The binder covered a surface of the Youngiibacter MoaD family protein made up of a partly hydrophobic strand face, the neighboring loops and helix edges, and the glycine-rich C-terminal tail. It was an antibody Fv with a heavy chain (HC) and a light chain (LC).

Target sequence: MGKIELRGYASFRALFGDTVTFVEIETPCSIEECIDKLDGILDHRLKPMISDKDGNQDIFVRILLNGREIAFLKGPNRMVNDNDILLFIPVLGGG

Starting binder: VH: QVQLVQSGAEVKKPGASVKVSCKASGFGETDPLVHWVRQAPGQRLEWMGWILPEYGVTIYDAKFQGRVTITRDTSASTAYMELSSLRSEDTAVYYCARKVDYDTPQEVWGQGTLVTVSS VL: DIVMTQSPDSLAVSLGERATINCKSSQSLLYSLDNLNMLAWYQQKPGQPPKLLIYWASKRASGVPDRFSGSGSGTDFTLTISSLQAEDVAVYYCKQFHLLHTFGGGTKVEIK

The two are predicted to dock like this:
């Protein structure tokens, strides 16, 4: 089991609370597995805010793992470990 | 009502550093991303980077990595951009920009700060 | 790195006529999960900071006149001014924000 810190900007702050949120999940796991587990913990409210599957949100979301955008991470650097920090940033307008 | 006010024009010699401030006024308690963008005379706009002031997290364009440092003073509602090892090519107007609020696409831009680098 | 290429570099258009500005990206700006294009258009008048006109390729920002419209997807995008007004004399920039942020080279629009 690992303890993950969730940080959220804007609408994600409302989802995670006004302060830092800590959750326990099995680590190590891939970023994708981590998001799936977090979504389950958050009563399936996380993935709708990241994905446009429901068509309700015109938002691109940047996700940072320990201060680095996940789009830049490769190989083992895409694993989430104990004490890692995930920051979710919705992108509006011109970014 | 909602404004970003930047520090005044600066003249620098090559090899020096410059630090431009960007003070927010008329905003609520939220602290949206602050972007820095520059424009050399007759040239395109260049995005330099951003800071998320609440967490102090920064991202920089590769062109400026190693020379730019973006910081903030949350208590003063002020962001800073410092560019080191200045060259004549760094002569430009430097802008800060952010959203009016975190949940709106509307942008507010500072008035711009002319930095002139001459030998 | 995503390269943004605008054409033409300058454009002279008669009052009331259509102005068309093109922007190409070296990579797709379409975010497949959202089907949103991470492309914005900015207007910059002399001595002023840029002003957001269009985002997500086609969505007009608040307060922007209806004569401004954006279209395109993926790598090819267009800004159209349907009936050029005197106050539209400016330089227009596209900007990608799919991977970091990159402005195009700009298109200067003048009255013929």
């Amino acid at each position: 089991m690992g303890k993950i810190e969730l940080r959220g900007y804007a609408s994600f702050r409302a989802l995670f609370g006004d302060t830092v949120t800590f959750v326990e999940i099995e680590t190590p796991c891939s970023i994708e597995e981590c998001i799936d587990k977090l979504d389950g913990i958050l009563d399936h409210r996380l993935k709708p805010m990241i994905s446009d599957k429901d068509g309700n949100q015109d938002i691109f979301v940047r996700i940072l793992l320990n201060g680095r955008e996940i789009a830049f991470l490769k190989g083992p650097n895409r694993m989430v470990n104990d004490n890692d920090i995930l920051l979710f940033i919705p992108v509006l307008g011109g970014g | 009502q909602v404004q970003l006010v930047q520090s005044g024009a600066e003249v620098k010699k090559p090899g020096a550093s410059v630090k431009v401030s960007c003070k927010a006024s008329g905003f609520g308690e939220t602290d949206p991303l602050v972007h820095w963008v520059r424009q050399a005379p007759g040239q395109r706009l260049e995005w330099m980077g951003w800071i998320l002031p609440e967490y102090g997290v920064t991202i920089y364009d590769a062109k400026f990595q190693g020379r730019v440092t973006i910081t903030r003073d949350t208590s003063a509602s002020t962001a800073y951009m410092e560019l080191s090892s200045l060259r004549s090519e760094d002569t430009a107007v430097y802008y800060c920009a952010r959203k009016v609020d975190y949940d709106t696409p509307q942008e507010v831009w500072g008035q711009g700060t002319l930095v002139t680098v001459s030998s | 790195d995503i390269v943004m290429t605008q054409s033409p570099d300058s454009l002279a258009v008669s009052l009331g006529e259509r102005a068309t500005i093109n922007c190409k990206s070296s990579q797709s700006l379409l975010y497949s999960l959202d089907n949103l294009n991470m492309l914005a258009w900015y207007q910059q008048k002399p001595g002023q900071p840029p002003k957001l006109l269009i985002y997500w390729a086609s969505k007009r920002a608040s307060g922007v006149p209806d004569r401004f419209s954006g279209s395109g997807s993926g790598t090819d995008f267009t800004l159209t001014i349907s009936s050029l007004q005197a106050e539209d004399v400016a330089v227009y920039y596209c900007k990608q924000f799919h991977l970091l942020h990159t402005f195009g080279g700009g298109t200067k629009v003048e009255i013929k």

All structures and binding effects were computed rather than measured, and should be read as predictions. Numbering is sequential along each chain, and residues without an HC or LC label belong to the target.

In the starting model, CDR-H2 lay against Arg7, Tyr9, Arg13, Leu87 and Ile89. The LC reached Asp58, Phe60, Arg62 and Phe72, and both chains held the tail. Each mutant was compared with the parent sequence, meaning the best design up to that point.

Changing HC tyrosine 55 to tryptophan and HC isoleucine 59 to glycine was predicted to leave the binder less able to bind. HC Tyr55 had rested against Arg7 and Leu87, while HC Ile59 had only grazed Gly67. The mutant could not be placed reliably on the target, so the effects of the larger ring and the missing side chain remained unresolved.

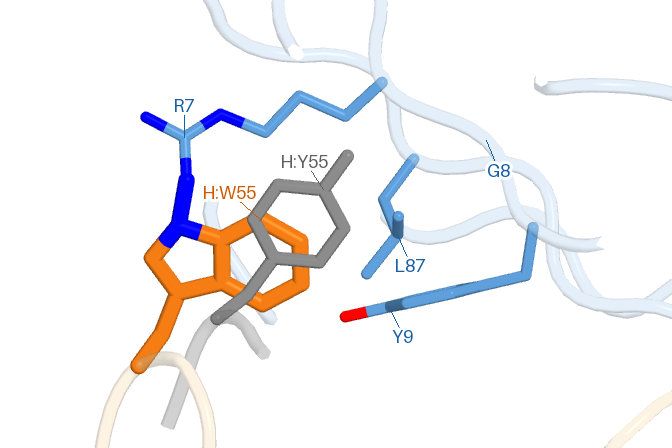
HC tyrosine 55 to tryptophan, with the old side chain gray, the new one orange, and target Arg7, Gly8, Tyr9 and Leu87 blue. The close-ups each come from a single predicted structure, whose polar contacts are dashed; only those that persist from model to model count as bonds in the text.

After substitution of HC leucine 52 to isoleucine, predicted binding was weaker. The leucine had sat against Tyr9 and Leu87. No dependable model of the mutant complex emerged, although branching closer to the backbone may have fitted this patch less well.

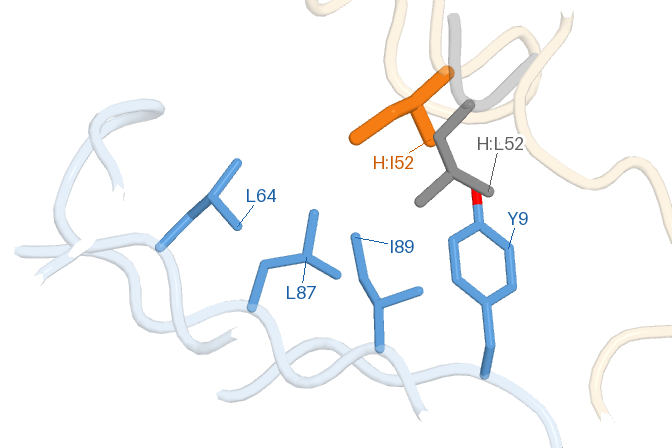
HC leucine 52 to isoleucine, beside target Tyr9, Leu64, Leu87 and Ile89.

Together, LC histidine 98 to asparagine and LC leucine 100 to tyrosine were expected to be detrimental to binding. In CDR-L3, the histidine had brushed Arg62 and the leucine had leaned on Phe72. The mutant's position on the target was uncertain, and neither substitution could be singled out.

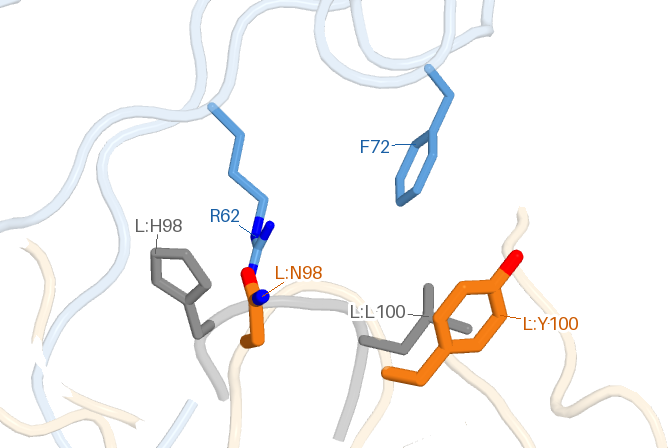
LC histidine 98 to asparagine and LC leucine 100 to tyrosine, near target Arg62 and Phe72.

For LC leucine 33 to arginine, the computed effect on binding was unfavorable. This CDR-L1 leucine had made no consistent contact, and the mutant had no well-defined binding mode, so contacts did not explain the result. The starting design remained the parent sequence.

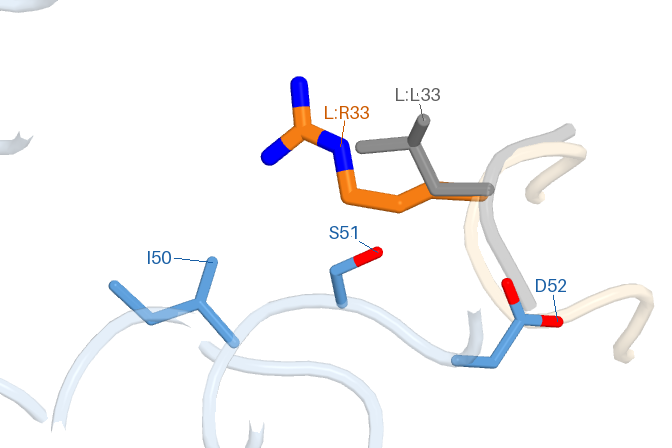
LC leucine 33 to arginine, overlaid on the earlier design's pose near target Ile50, Ser51 and Asp52.

With LC aspartate 34 to serine and LC leucine 99 to histidine, the modeled hold on the target tightened. The aspartate had only skimmed Ile50, Ser51, Asp52, Ile59 and Phe60, whereas the serine hydrogen-bonded to the Ile59 backbone. The histidine lay against Phe72, as the leucine had. LC Leu33 also gained a backbone-to-backbone hydrogen bond with Asp52, and LC Trp56 reached Leu92. A small neutral donor plausibly suited this aspartate-bearing loop better than another negative charge, but the pair did not reveal each substitution's share. Both entered the parent sequence.

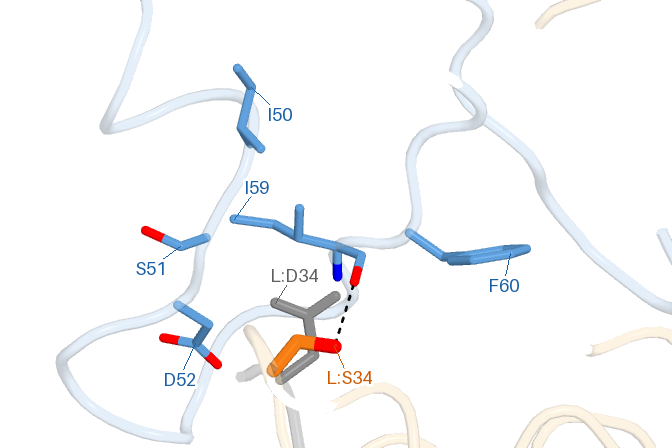
LC aspartate 34 to serine, among target Ile50, Ser51, Asp52, Ile59 and Phe60.

Changing HC tyrosine 102 to glutamine was predicted to leave the binder about as able to bind as before. This CDR-H3 tyrosine had contacted Tyr9 and Ala10. Glutamine instead met Tyr9, Ile89 and Pro90 and hydrogen-bonded to the Pro90 backbone, while CDR-H2 gained bonds to Tyr9 and Thr19. These gains may have merely offset the loss of the ring. The substitution was not retained.

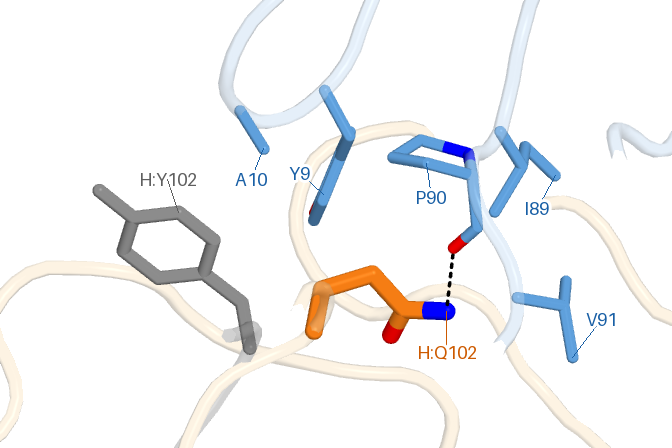
HC tyrosine 102 to glutamine, with target Tyr9, Ala10, Ile89 and Pro90.

After substitution of LC leucine 36 to phenylalanine, computed binding was weaker. The side chain kept its contact with Asp58 but exchanged Ile59 for Phe60. LC Trp56 and LC His98 gained contacts, yet the backbone bond between LC Leu33 and Asp52 disappeared. The bulkier ring may have disturbed the seating of CDR-L1.

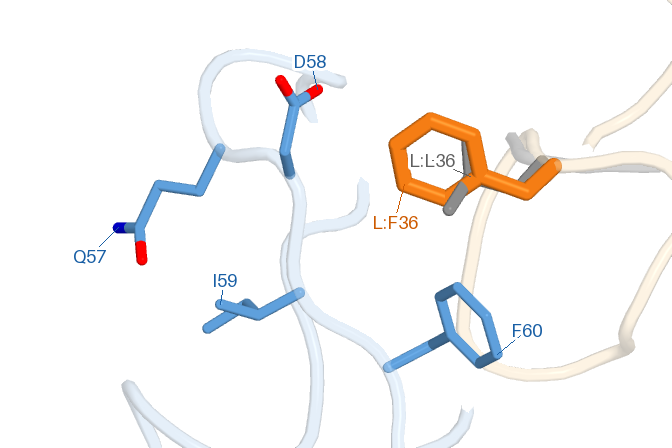
LC leucine 36 to phenylalanine, beside target Gln57, Asp58, Ile59 and Phe60.

Relative to the parent sequence, HC glutamate 54 to lysine was expected to benefit binding. The glutamate had touched Tyr9 and formed a salt bridge with Arg13. Lysine lay against Arg13 instead, bringing two positive charges together, so charge pairing did not explain the outcome. Elsewhere, HC Trp50 gained contact with Ile89, HC Val57 met Leu87, and LC Asn35 hydrogen-bonded to the Lys53 backbone. A better overall fit may have outweighed the local repulsion. The lysine was carried forward.

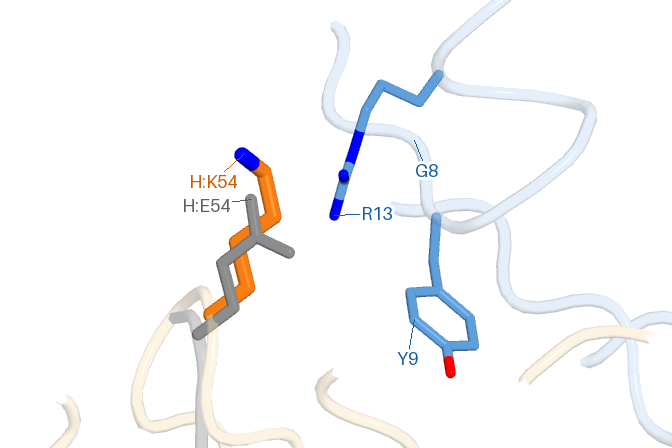
HC glutamate 54 to lysine, near target Gly8, Tyr9 and Arg13.

For LC tryptophan 56 to serine, the predicted effect on binding was unfavorable. The broad CDR-L2 ring had spanned Asp58 and Leu92, whereas serine, probably too short, made no lasting contact. Despite some gains at Tyr9 and Ile50, the mutant also lost hydrogen bonds from HC Tyr55 to Gly8 and from LC Ser34 to Ile59.

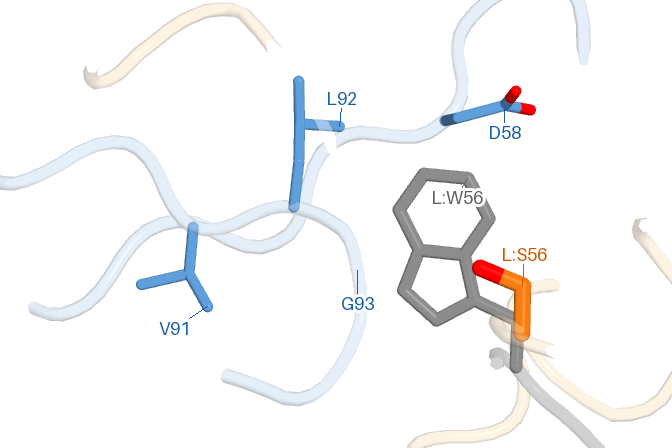
LC tryptophan 56 to serine, with target Asp58, Val91, Leu92 and Gly93.

With HC leucine 52 to serine and LC leucine 33 to asparagine, the modeled hold loosened greatly. HC Ser52 contacted and hydrogen-bonded to Tyr9 but gave up the leucine's contacts with Leu87 and Ile89. LC Asn33 only grazed Asp52, where the leucine's backbone had bonded to Ser51 and Asp52. CDR-L1 also lost its bonds to Lys53, Ile59 and Val61. Reduced hydrophobic coverage, release of this loop, or both could have been responsible.

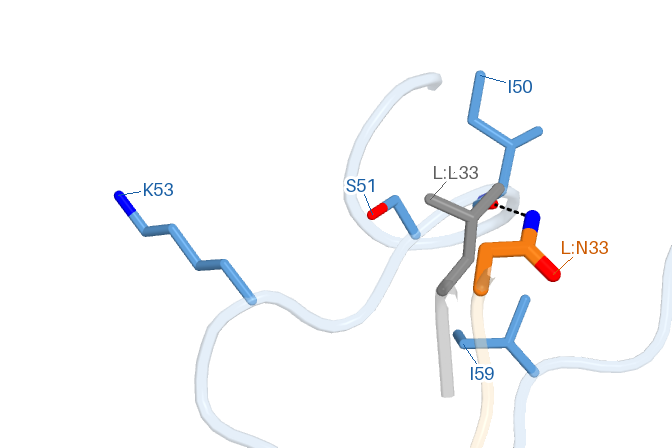
LC leucine 33 to asparagine, near target Ile50, Ser51, Lys53 and Ile59.

Changing HC isoleucine 59 to threonine was predicted to leave the binder far less able to bind. Isoleucine had lightly touched Leu64 and Gly67, and threonine brushed only Gly67, a difference that hardly explained so large an effect. However, HC Trp50 and HC Leu52 both lost Ile89, and HC Lys54 no longer rested on Arg13. The isoleucine may therefore have helped position CDR-H2.

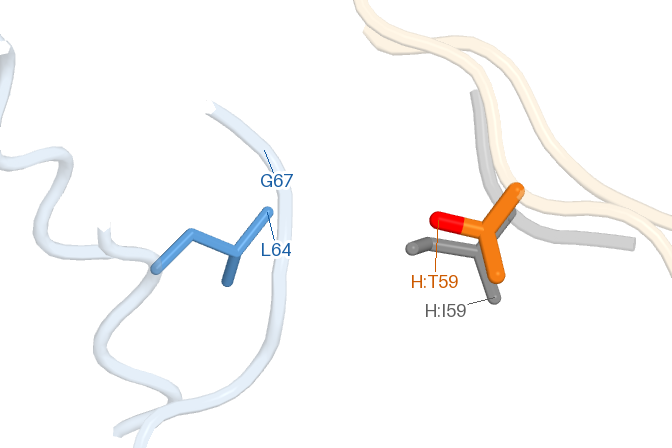
HC isoleucine 59 to threonine, beside target Leu64 and Gly67.

After substitution of HC tyrosine 55 to glycine and LC phenylalanine 97 to tyrosine, computed binding was much weaker. Glycine lost the Leu87 contact and the bond to the Gly8 backbone, and scarcely reached Arg7. Its CDR-H2 neighbors lost contacts too. LC Tyr97 kept Arg62, Gly94 and Gly95, traded Phe60 for Val91, and bonded to the Gly93 backbone. Removal of the HC ring was a plausible cause, but it was not tested alone.

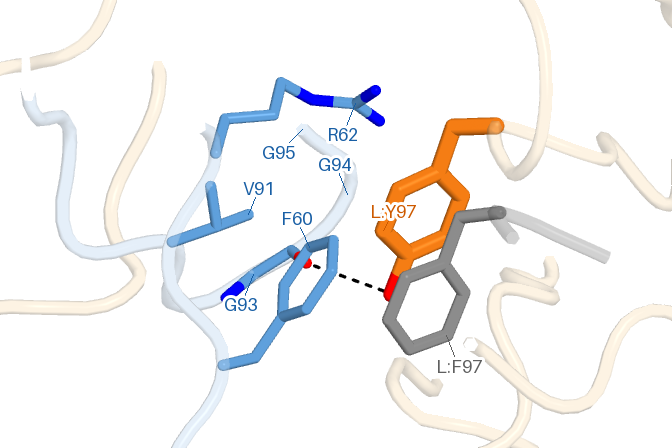
LC phenylalanine 97 to tyrosine, among target Phe60, Arg62, Val91 and Gly93 to Gly95.

Reverting LC histidine 99 to leucine was expected to be strongly detrimental to binding. Both side chains lay against Phe72, and the only contact lost was between HC Lys54 and Arg13, which left the mechanism unclear. The reversion nevertheless isolated one member of the earlier pair and indicated that the histidine mattered in this parent sequence.

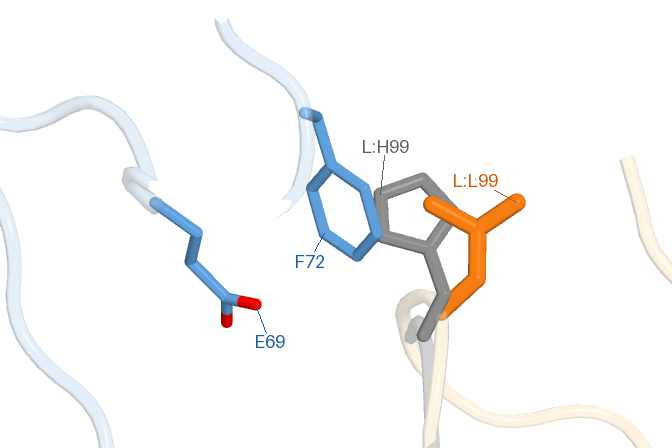
LC histidine 99 to leucine, near target Glu69 and Phe72.

For HC lysine 99 to arginine, the computed effect on binding was unfavorable. This CDR-H3 lysine had lain loosely along the tail from Leu92 to Gly95, while arginine pressed against Leu92. Charge was conserved, so the larger guanidinium group may have fitted less well, although the contacts showed no clear defect.

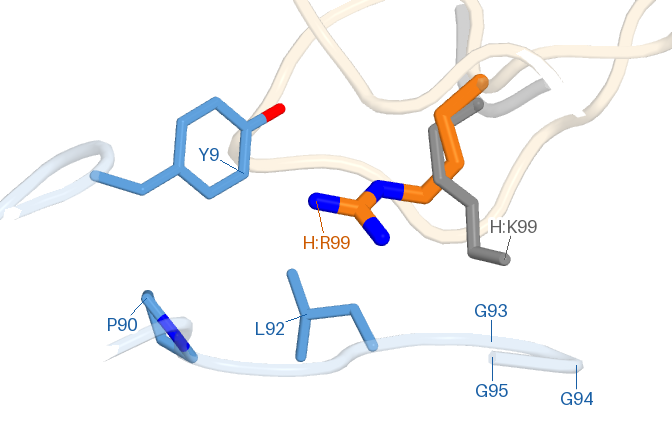
HC lysine 99 to arginine, with target Tyr9, Pro90 and Leu92 to Gly95.

With LC tyrosine 31 to asparagine and LC asparagine 35 to serine, the predicted hold loosened sharply. LC Asn31 still met Phe60 but lacked the tyrosine's hydrogen bond to the Val61 backbone, and LC Ser35 lost the bond to the Lys53 backbone. The binder shifted, and LC Leu33 came away from Ser51 and Asp52. One or both shorter side chains probably lacked the reach to anchor CDR-L1.

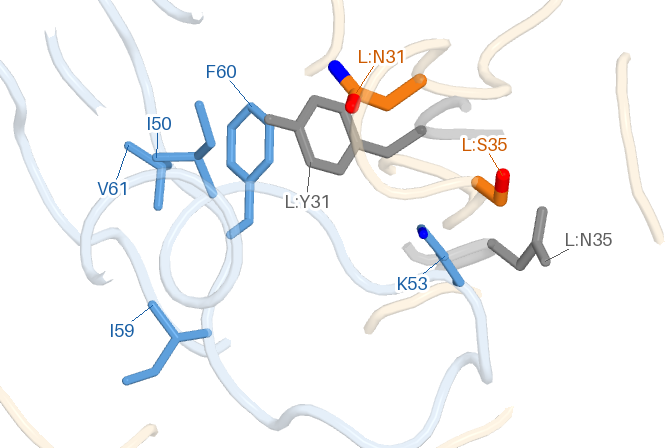
LC tyrosine 31 to asparagine and LC asparagine 35 to serine, near target Lys53, Phe60 and Val61.

Changing HC leucine 52 to tyrosine and HC tyrosine 102 to asparagine was predicted to leave the binder less able to bind. HC Tyr52 kept Tyr9 and Leu87 and hydrogen-bonded to Arg13 and the Gly8 backbone. It lost Ile89, however, and HC Tyr55 lost its own bond to Gly8. HC Asn102 still met Tyr9 and Ala10, with a smaller side chain. The new bonds and added contacts at Leu64 and Val91 apparently did not compensate, and the cost could not be assigned to either substitution.

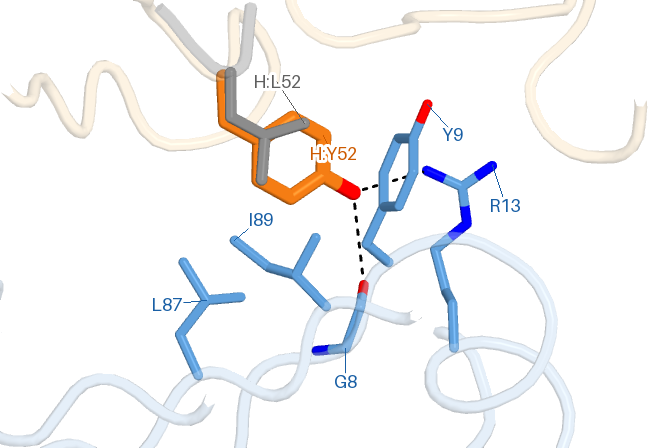
HC leucine 52 to tyrosine, among target Gly8, Tyr9, Arg13, Leu87 and Ile89.

After substitution of LC histidine 98 to tyrosine and LC histidine 99 to valine, modeled binding was much weaker. LC Tyr98 remained peripheral, brushing Arg62 and Glu69, and LC Val99 still touched Phe72. The HC gained contacts with the tail, while HC Trp50, HC Val57 and HC Tyr102 lost Ile89, Leu87 and Ala10, respectively. The result was consistent with a preference for LC His99, although the tyrosine could also have contributed.

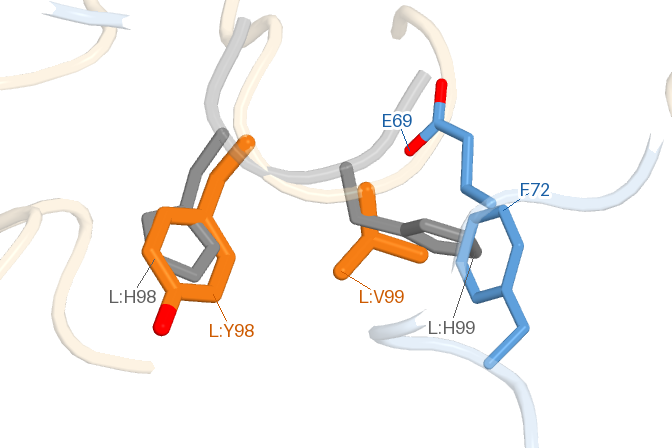
LC histidine 98 to tyrosine and LC histidine 99 to valine, beside target Glu69 and Phe72.

The best design carried LC aspartate 34 to serine, LC leucine 99 to histidine and HC glutamate 54 to lysine. It was predicted to bind far better than the starting design, and its interface was modeled with confidence.

Final binder: VH: QVQLVQSGAEVKKPGASVKVSCKASGFGETDPLVHWVRQAPGQRLEWMGWILPKYGVTIYDAKFQGRVTITRDTSASTAYMELSSLRSEDTAVYYCARKVDYDTPQEVWGQGTLVTVSS VL: DIVMTQSPDSLAVSLGERATINCKSSQSLLYSLSNLNMLAWYQQKPGQPPKLLIYWASKRASGVPDRFSGSGSGTDFTLTISSLQAEDVAVYYCKQFHHLHTFGGGTKVEIK

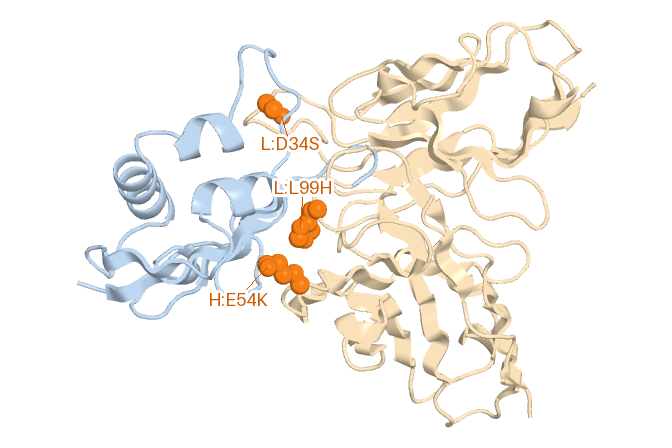
The whole final complex, with the target pale blue, the binder pale orange, and side chains that differ from the start as orange spheres.

On the target's strand face, the predictions favored hydrophobic and aromatic coverage by HC Trp50, HC Leu52, HC Tyr55 and HC Val57. Even isoleucine fared worse than HC Leu52, and HC Ile59 was strongly preferred to threonine despite little direct contact. HC Lys54 was favored over glutamate at the expense of a salt bridge, while HC Tyr102 tolerated glutamine.

Along the target segment from Ile50 to Val61, the favored design hydrogen-bonded to the backbone through the neutral side chains of LC Tyr31, LC Ser34 and LC Asn35, supported by LC Leu33 and LC Leu36. The models also preferred the large ring of LC Trp56 between Asp58 and Leu92, and LC His99 over an aliphatic residue beside Phe72. The tail lay against LC Phe97 and was further held by HC His35, LC Tyr55, LC Lys95 and LC His101, four positions that were never varied. The predictions argued against shortening the CDR-L1 anchors, stripping nonpolar surface from CDR-H2, or enlarging LC Leu36 or HC Lys99. A new hydrogen bond alone was a poor guide to predicted binding when contacts elsewhere were lost.